# Designing a nanobody against an RloB family protein

The target is an RloB family protein from Gordonibacter urolithinfaciens, possibly a single domain of it.

Target sequence: MIKPKLHLIVSEGTKTELQYFQAFADEVNRRFSGEGRRAADRIRFRVKGVGDNTLAVFEEARRLAREWERETGMPPSHVWVVYDKDDFPDERFDEVERLCRCEQDGETAYHALWSNQCVELWFLLHFENLQSDISRNDYCGKLGDCMRQRGLGDRYRKNDPLLFEKLFPLRIEAMRNAERLMARREEGLPPSKCAPGTKVYELFSELEWCFC

Starting nanobody: EVQLLESGGGLVQAGDSLRLSCAASGRTLRLKNMGWFRQAPGKEREFVAAISRITGVTYYADSVKGRFTISRDNAKNTVYLQMNSLKPEDTAIYYCAAAPSVLPSRYSNPSSYNYWGQGTQVTVSS

Predicted starting complex, target first:
């Protein structure tokens, strides 16, 4: 039996991020981890939060990847590290991307999925081609307005269990807006100097074939 | 894996137009970027244009902006390069390239691309 490709998402962020990424993972797992798929296309996702421990998010991601390897007998093919600028001093925020790039165990790719200032930027890009940084407090209001206009609720709520389902139909627009935003990034600038910016779209780009 | 086949090259005069095509075959579902590079004799391979297969976002080298247009037809797994107002300095072998990754900050780096065609010659006489 060909074993599925294993994907691990490790989130530093709030429970909204965990719920959102868990819903993403559940949908992929439902479609592609079972016996009804071609063996070469089988994938399985797991999502973990950092929790209360004091480890840096990258080190916790490595620990969780090794833990899952002990459970399954094989390392994850991809580890997606999700984190926001608001949670870190500049130096620590920038270091996570460098560590992901430098981790070379031969079998596991580490991906730094940062958002500057916060993951709500990724949610807002489903509705708008945002090009200028805005206050974190303004994201929630703008999201609420956009969602109301689309009949997706009266406001943005940080614990909305349906957020993934609500945003999913707009994902191509979000990826387009994120690509355009990130193309403006000056070459060589560290993530802390790239506001607004988000790499969350890279997860969706990697897995879009799953949803076609 | 993935095979890329370029067509449409040839000899033209300055000011003319030419359209290149690149058809991808094989396991193309996971390709995310396709693009064009070119190499003149004695020079390094240089970026020309790229397009995201998923979003349609395009990228251009400064030297070709406003003259060249990249486009896609995902149903045919094909990208096109429309080259207008050709100049003698556009003379080169043009290579199609494709990648399974989306890296907006690295779209111009040849090392970001995993698959390459054999190239098609474009010659622009004065």
């Amino acid at each position: 039996m060909i074993k599925p490709k294993l994907h691990l998402i490790v989130s530093e962020g709030t429970k909204t991020e965990l719920q959102y990424f868990q819903a993403f993972a559940d949908e992929v797992n439902r479609r592609f981890s079972g016996e009804g798929r071609r063996a070469a296309d089988r994938i399985r996702f797991r999502v973990k939060g950092v929790g209360d421990n004091t480890l840096a998010v990258f080190e916790e991601a490595r620990r969780l990847a090794r833990e899952w390897e002990r459970e399954t007998g094989m390392p994850p093919s991809h580890v997606w590290v999700v984190y926001d600028k608001d949670d870190f001093p500049d130096e620590r925020f920038d270091e996570v991307e460098r560590l992901c790039r430098c981790e070379q165990d031969g079998e596991t790719a580490y991906h730094a999925l940062w958002s500057n200032q916060c993951v709500e930027l990724w949610f807002l890009l489903h509705f708008e081609n945002l090009q200028s940084d805005i206050s974190r407090n303004d994201y929630c209001g703008k999201l609420g307005d956009c969602m109301r206009q689309r009949g997706l609720g009266d406001r943005y709520r940080k614990n909305d269990p349906l957020l993934f389902e609500k945003l999913f139909p707009l994902r191509i627009e979000a990826m387009r807006n994120a690509e355009r935003l990130m193309a403006r990034r000056e070459e060589g600038l560290p993530p802390s100097k790239c506001a607004p910016g988000t790499k969350v779209y890279e997860l969706f780009s990697e897995l879009e074939w799953c949803f076609c | 894996e993935v095979q890329l086949l370029e067509s449409g090259g040839g000899l033209v005069q300055a000011g003319d137009s030419l359209r290149l095509s690149c058809a991808a075959s094989g396991r193309t579902l996971r390709l995310k970027n396709m693009g064009w590079f070119r190499q003149a004799p004695g020079k390094e391979r240089e970026f020309v244009a790229a397009i995201s297969r998923i979003t349609g976002v395009t990228y251009y080298a400064d030297s070709v902006k406003g003259r060249f247009t990249i486009s896609r037809d995902n149903a045919k797994n094909t990208v096109y390069l429309q080259m207008n107002s050709l100049k003698p300095e556009d003379t080169a072998i043009y290579y199609c390239a494709a990648a399974p990754s989306v890296l907006p900050s690295r779209y111009s780096n040849p090392s970001s691309y995993n698959y390459w065609g054999q190239g098609t010659q474009v010659t622009v006489s004065s």

The site is mostly helical, spanning target residues Ile172 to Ala183 and Tyr201 to Trp209, with nearby loop residues such as Asp41. The nanobody meets it with all three binding loops, CDR1, CDR2 and CDR3. Numbering is sequential along each chain, and all mutations are in the binder. Every structure and binding effect here is computed, with no experimental measurement.

## CDR3 and CDR1 at the edges of the site

Trial 1 makes L103I in CDR3, where Leu103 only grazes target Glu202. Predicted affinity increases over the start, making this the running best. Ile103 has no lasting target contact. Binder Ser105 gains contact with target Arg185, while binder Arg27 and Arg30 lose their salt bridges to Asp41. These changes do not clearly explain the gain.

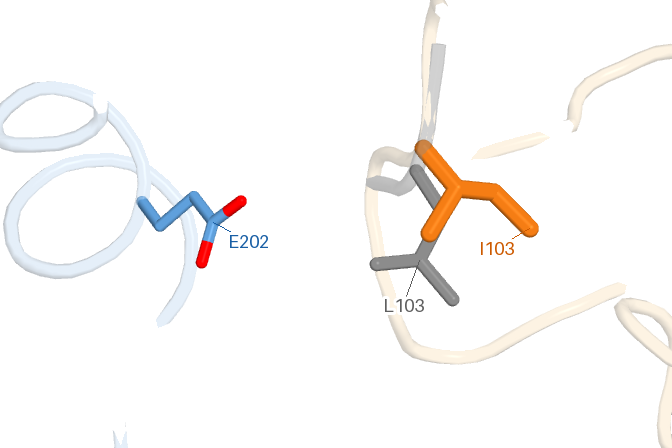
L103I near target Glu202, with the old side chain gray, the new one orange and target residues blue. Here and below, any dashes link polar atoms that lie close in one sampled model; the text follows the consensus of the predictions, so the two can differ.

Trial 2 is R30K in CDR1. Arg30 rests against target Trp209, close to the like charge of Lys5. The score is about level, so the running best stands. Lysine keeps the Trp209 contact, suggesting that either long side chain serves.

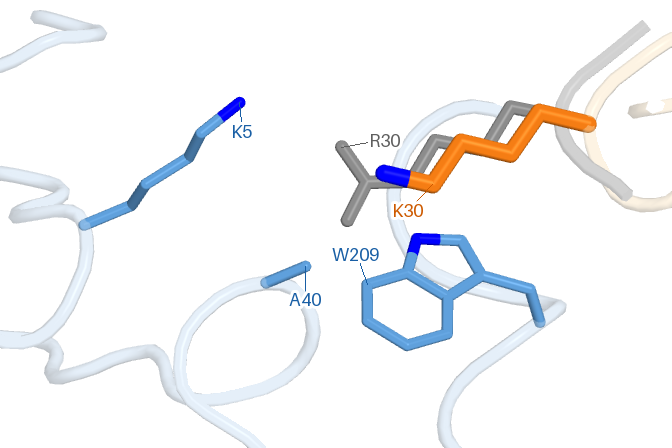
R30K with target Lys5, Ala40 and Trp209.

## Across the two target helices

Trial 3 combines Y59H+R106W+Y107L. Tyr59 in CDR2 lies against target Ala183, while in CDR3 Arg106 brushes Glu187 and Tyr107 brushes Ala183. The calculation strongly disfavors the set, and it is dropped. The binder cannot be placed reliably, and no single mutation can be blamed.

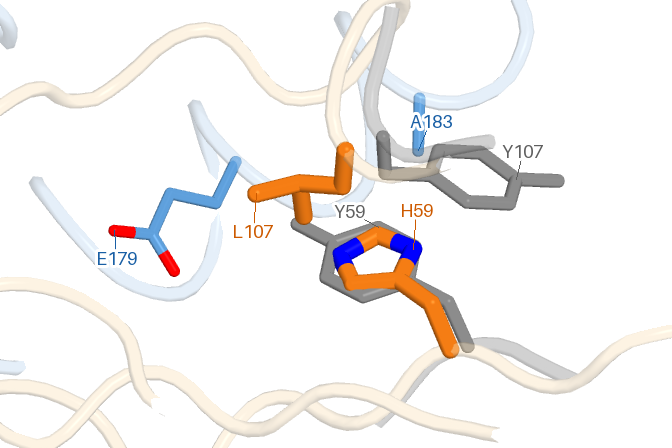
Y59H and Y107L with target Glu179 and Ala183.

Trial 4 spans all three loops with L29Y+V57I+P100L. Leu29 touches target Trp209, Val57 lies across Arg176, Glu179 and Arg180, and Pro100 has no persistent partner. Computed binding goes up, and all three mutations enter the running best. Each position keeps its partners, Leu100 still has none, and binder Arg30 leaves Trp209. The larger Tyr29 and Ile57 may cover their patches better, but their contributions cannot be separated from that of Leu100.

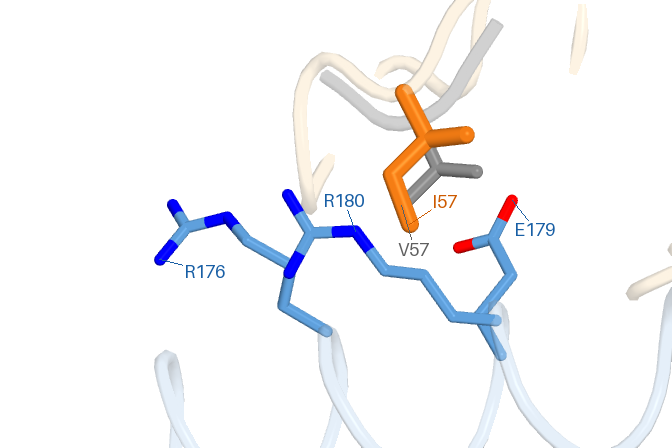
V57I with target Arg176, Glu179 and Arg180.

Trial 5 tests I54N in CDR2, where Ile54 sits against target Met175 and Ser205. Predicted affinity decreases, so isoleucine stays. Asn54 hydrogen-bonds to the Ser205 backbone and touches Glu208, but loses Met175. The new polar bond probably fails to repay the lost hydrophobic packing.

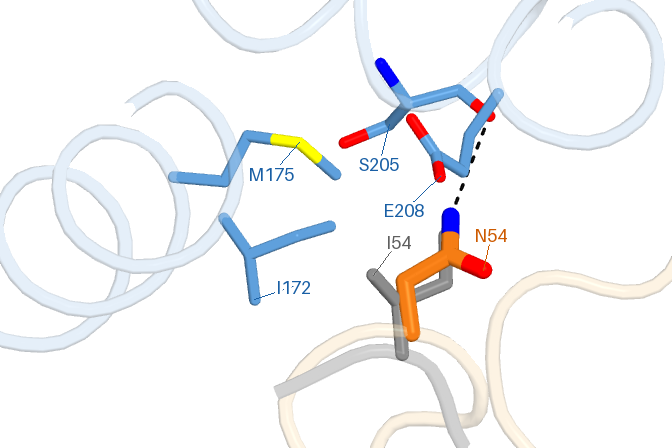
I54N with target Ile172, Met175, Ser205 and Glu208.

Trial 6 makes P104Q+S105G in CDR3. Pro104 nestles against target Glu179, Met182 and Ala183, and Ser105 lightly touches Met182, Ala183 and Arg185. The pair is inferior by the score and is set aside. Gln104 only skims Glu202, and Gly105 holds no contact. The binder shifts, gaining CDR1 contacts but losing the bonds from its Ser52 to target Glu179 and its Lys32 to Glu206. A bulkier polar residue beside a flexible glycine may unseat the loop.

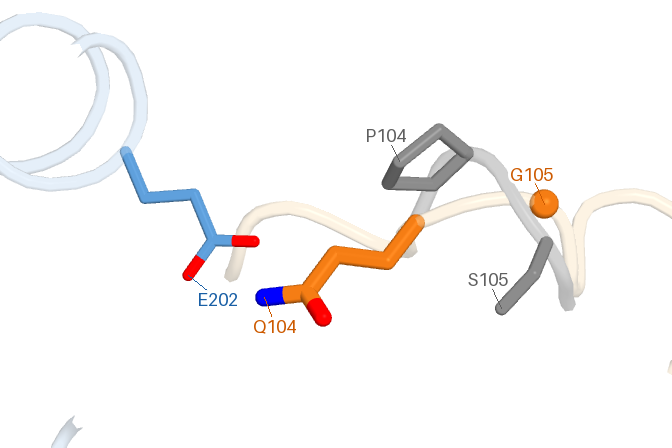
P104Q+S105G near target Glu202, with the old binder laid onto the new pose.

Trial 7 is S52K+T55L+R106K. In CDR2, Ser52 and Thr55 both hydrogen-bond to target Glu179. Thr55 also contacts Met175 and makes a backbone hydrogen bond with Arg176, while Arg106 grazes Glu187. Computed binding falls sharply, leaving the running best unchanged. No dependable binding arrangement emerges. Replacing small hydroxyl residues with larger ones plausibly disrupts the fit around Glu179, though R106K is not tested separately.

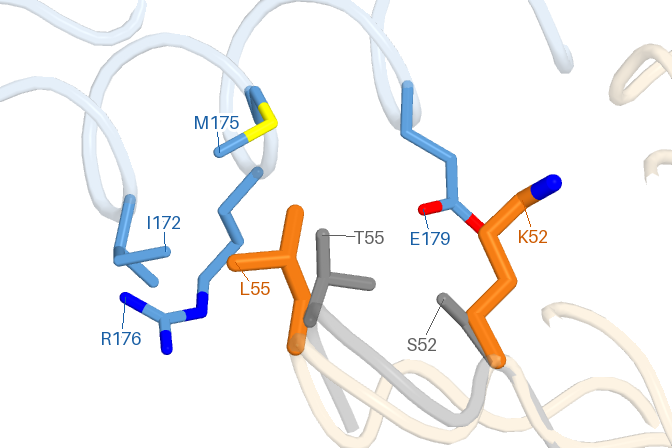
T55L and S52K laid onto the earlier design's pose, with target Ile172, Met175, Arg176 and Glu179.

## Side chains facing Trp209, Glu179 and Glu206

Trial 8, Y29F, removes the hydroxyl from the CDR1 ring that leans on target Trp209. Predicted affinity hardly moves, and tyrosine is retained. Phe29 keeps the same contact, so the hydroxyl appears dispensable in this design.

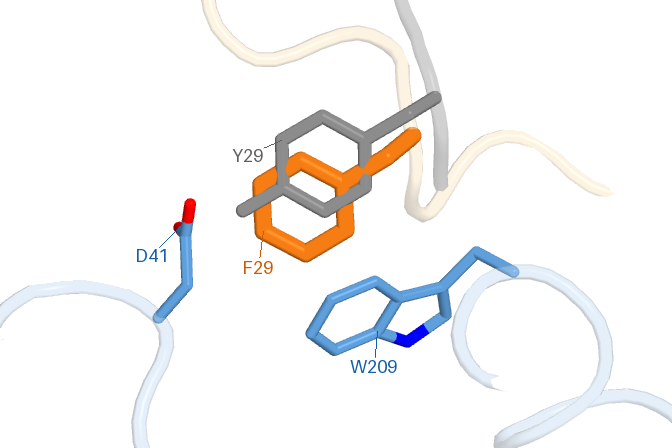
Y29F with target Asp41 and Trp209.

Trial 9 tries Y59H alone. In the running best, Tyr59 hydrogen-bonds to target Glu179. The mutation is predicted to diminish binding greatly and is discarded. His59 makes no sustained contact, and binder Ser52 also loses its bond to Glu179. Histidine is probably too short to stand in for tyrosine, which may also account for part of the loss in trial 3.

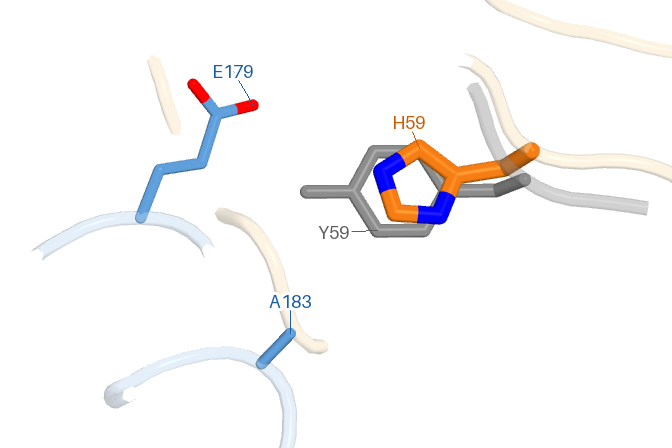
Y59H with target Glu179 and Ala183.

Trial 10 reverses a CDR1 charge with K32D. Lys32 lies along target Ser205 and forms a salt bridge with Glu206. The variant is far inferior by the score, so lysine remains. Asp32 loses the bridge and scarcely reaches Ser205. A short acidic side chain is likely repelled by this acidic part of the helix.

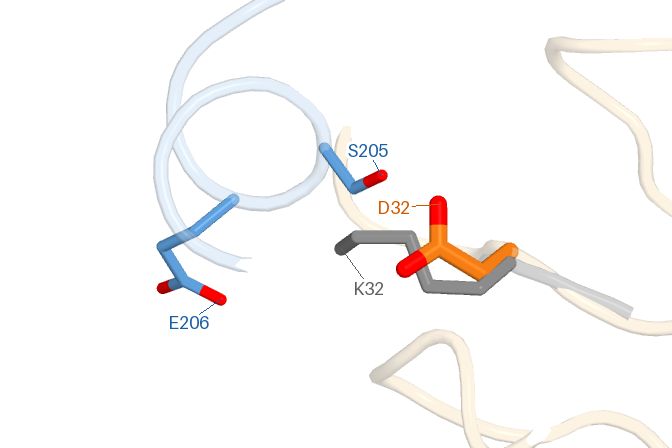
K32D with target Ser205 and Glu206.

Trial 11 makes R30Y. In this comparison, Arg30 is modelled in a salt bridge with target Glu206. The calculation has no clear preference, and the running best keeps arginine. Tyr30 rests against Trp209 instead. Either the contacts offset each other or this position, whose partners vary between models, contributes little.

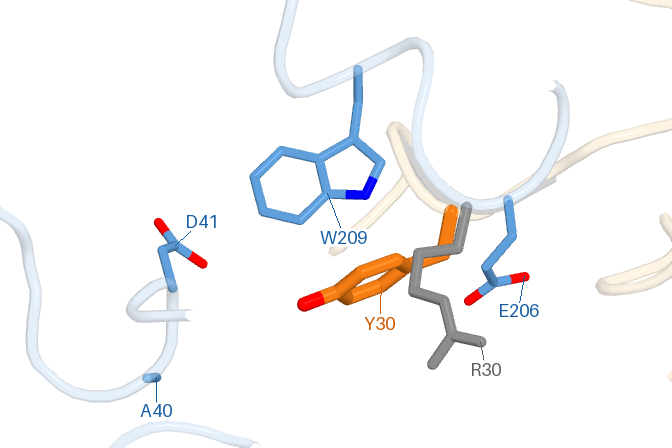
R30Y with target Ala40, Asp41, Glu206 and Trp209.

## The Met182 patch and the flanking loops

Trial 12 pairs S52K+P104A. Ser52 hydrogen-bonds to target Glu179, and Pro104 contacts Glu179, Met182 and Ala183. Predicted affinity decreases steeply, and neither mutation is kept. As in trial 7, which shares S52K, the binder's placement is uncertain. Lysine may be too long for this position despite its complementary charge, although it is never tested alone.

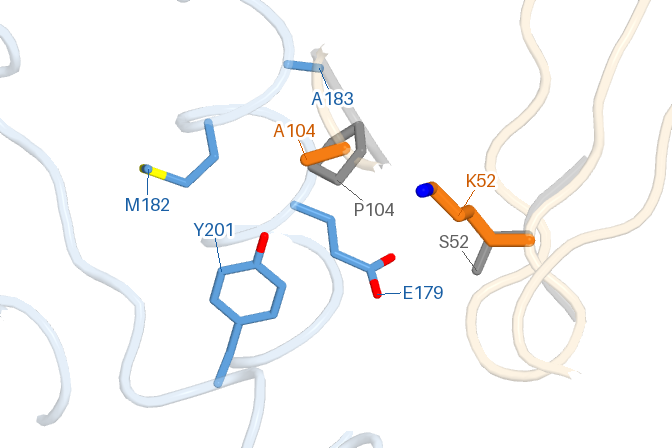
P104A and S52K with target Glu179, Met182, Ala183 and Tyr201.

Trial 13 makes I103L+P104A, restoring the original leucine. Ile103 has no regular partner, while Pro104 touches target Glu179, Met182 and Ala183. The calculation favors the pair, which becomes the running best. Leu103 also stays clear of the target and Ala104 keeps only Met182, but binder Tyr59 and Ser105 gain contact with Ala183. Alanine may let the loop settle differently, though the gain belongs to the pair. The result also points to S52K as the likelier problem in trial 12.

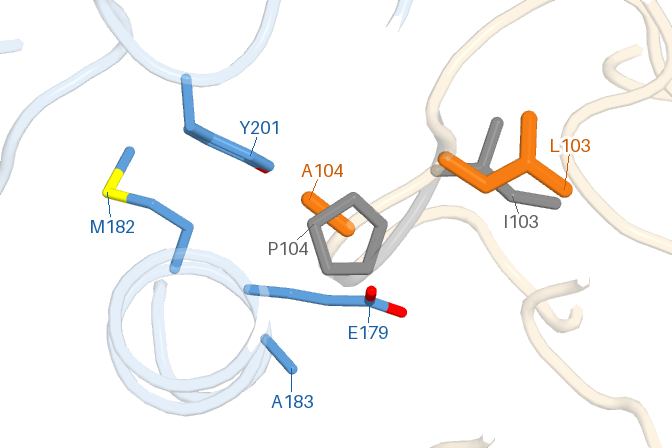
P104A and I103L with target Glu179, Met182, Ala183 and Tyr201.

Trial 14 combines R30K+N33I in CDR1. Arg30 touches target Trp209 near Lys5, and Asn33 just reaches Glu179. This is predicted to boost binding, and both mutations are carried forward. Lys30 remains near Lys5 but leaves Trp209, Ile33 has no stable target contact, and binder Val102 gains Glu202. Since R30K was neutral in an earlier design, Ile33 may help indirectly by shaping the loops, but the contacts do not establish this.

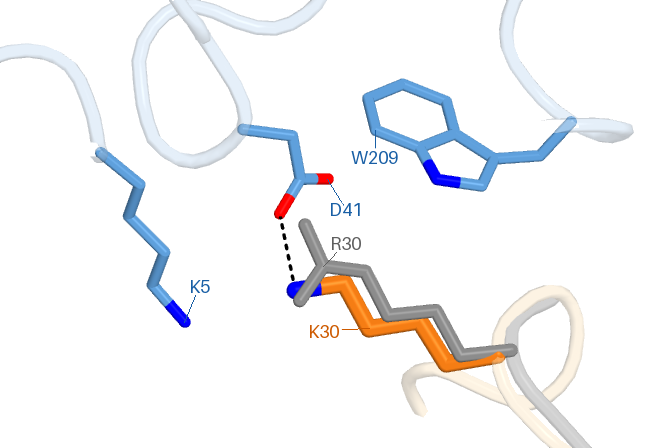
R30K with target Lys5, Asp41 and Trp209.

Trial 15 restores two starting residues with Y29L+A104P. Tyr29 now hydrogen-bonds to target Asp41 as well as touching Trp209, and Ala104 touches Met182. Computed binding goes down by a large margin, so the running best holds. Leu29 keeps Trp209 but cannot make the hydrogen bond, and Pro104 keeps Met182. Binder Ser52 loses its bond to Glu179, and Tyr59 and Ser105 lose Ala183. Both the missing ring and a stiffer CDR3 could contribute.

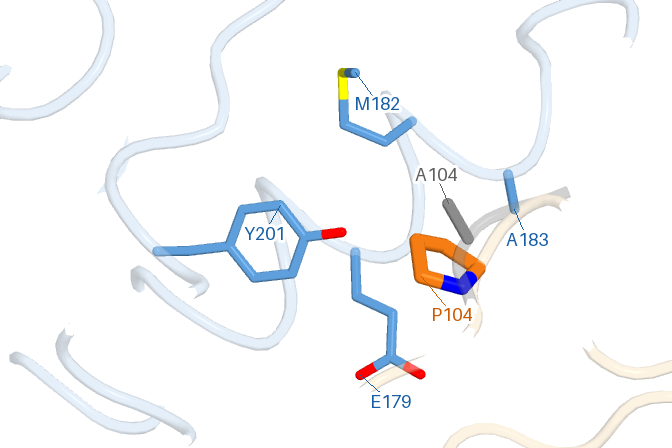
A104P with target Glu179, Met182, Ala183 and Tyr201.

## The whole interface

The overall best is the design from trial 14, which differs from the start by L29Y+R30K+N33I+V57I+P100L+P104A. It is far superior to the start by the score, and its interface is modelled with confidence.

Final nanobody: EVQLLESGGGLVQAGDSLRLSCAASGRTYKLKIMGWFRQAPGKEREFVAAISRITGITYYADSVKGRFTISRDNAKNTVYLQMNSLKPEDTAIYYCAAALSVLASRYSNPSSYNYWGQGTQVTVSS

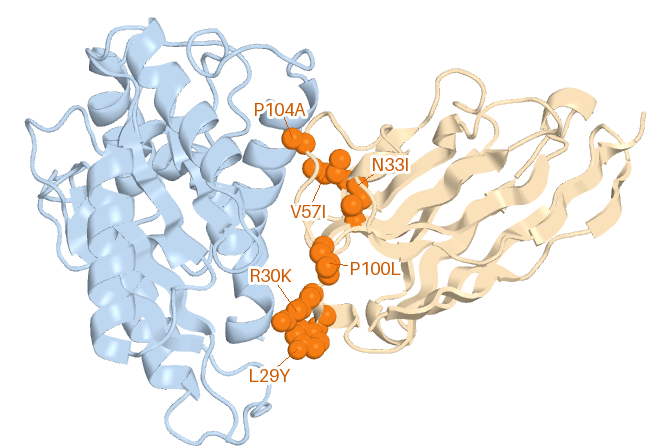
The final complex, with the target pale blue, the binder pale orange and side chains that differ from the start as orange spheres.

The predictions favor a binder that surrounds target Glu179 with hydroxyl groups, from small Ser52 and Thr55 and the longer Tyr59. They favor hydrophobic Ile54 against Met175 and positive Lys32 facing Glu206. The best design also lays Ile57 across Arg176 and Arg180 and an aromatic residue 29 against Trp209, where tyrosine and phenylalanine score alike. In CDR3, small Ala104 and Ser105 fit against Met182 and Ala183, although their individual contributions are unresolved. Binder position 30 tolerates arginine, lysine or tyrosine.

The calculations argue against an acidic residue at binder position 32, asparagine at 54 and histidine at 59. Combinations that put lysine at 52, or glutamine and glycine at 104 and 105, are also disfavored. Above all, the predictions favor preserving the hydrogen bonds around target Glu179, which are lost in several of the poorer variants.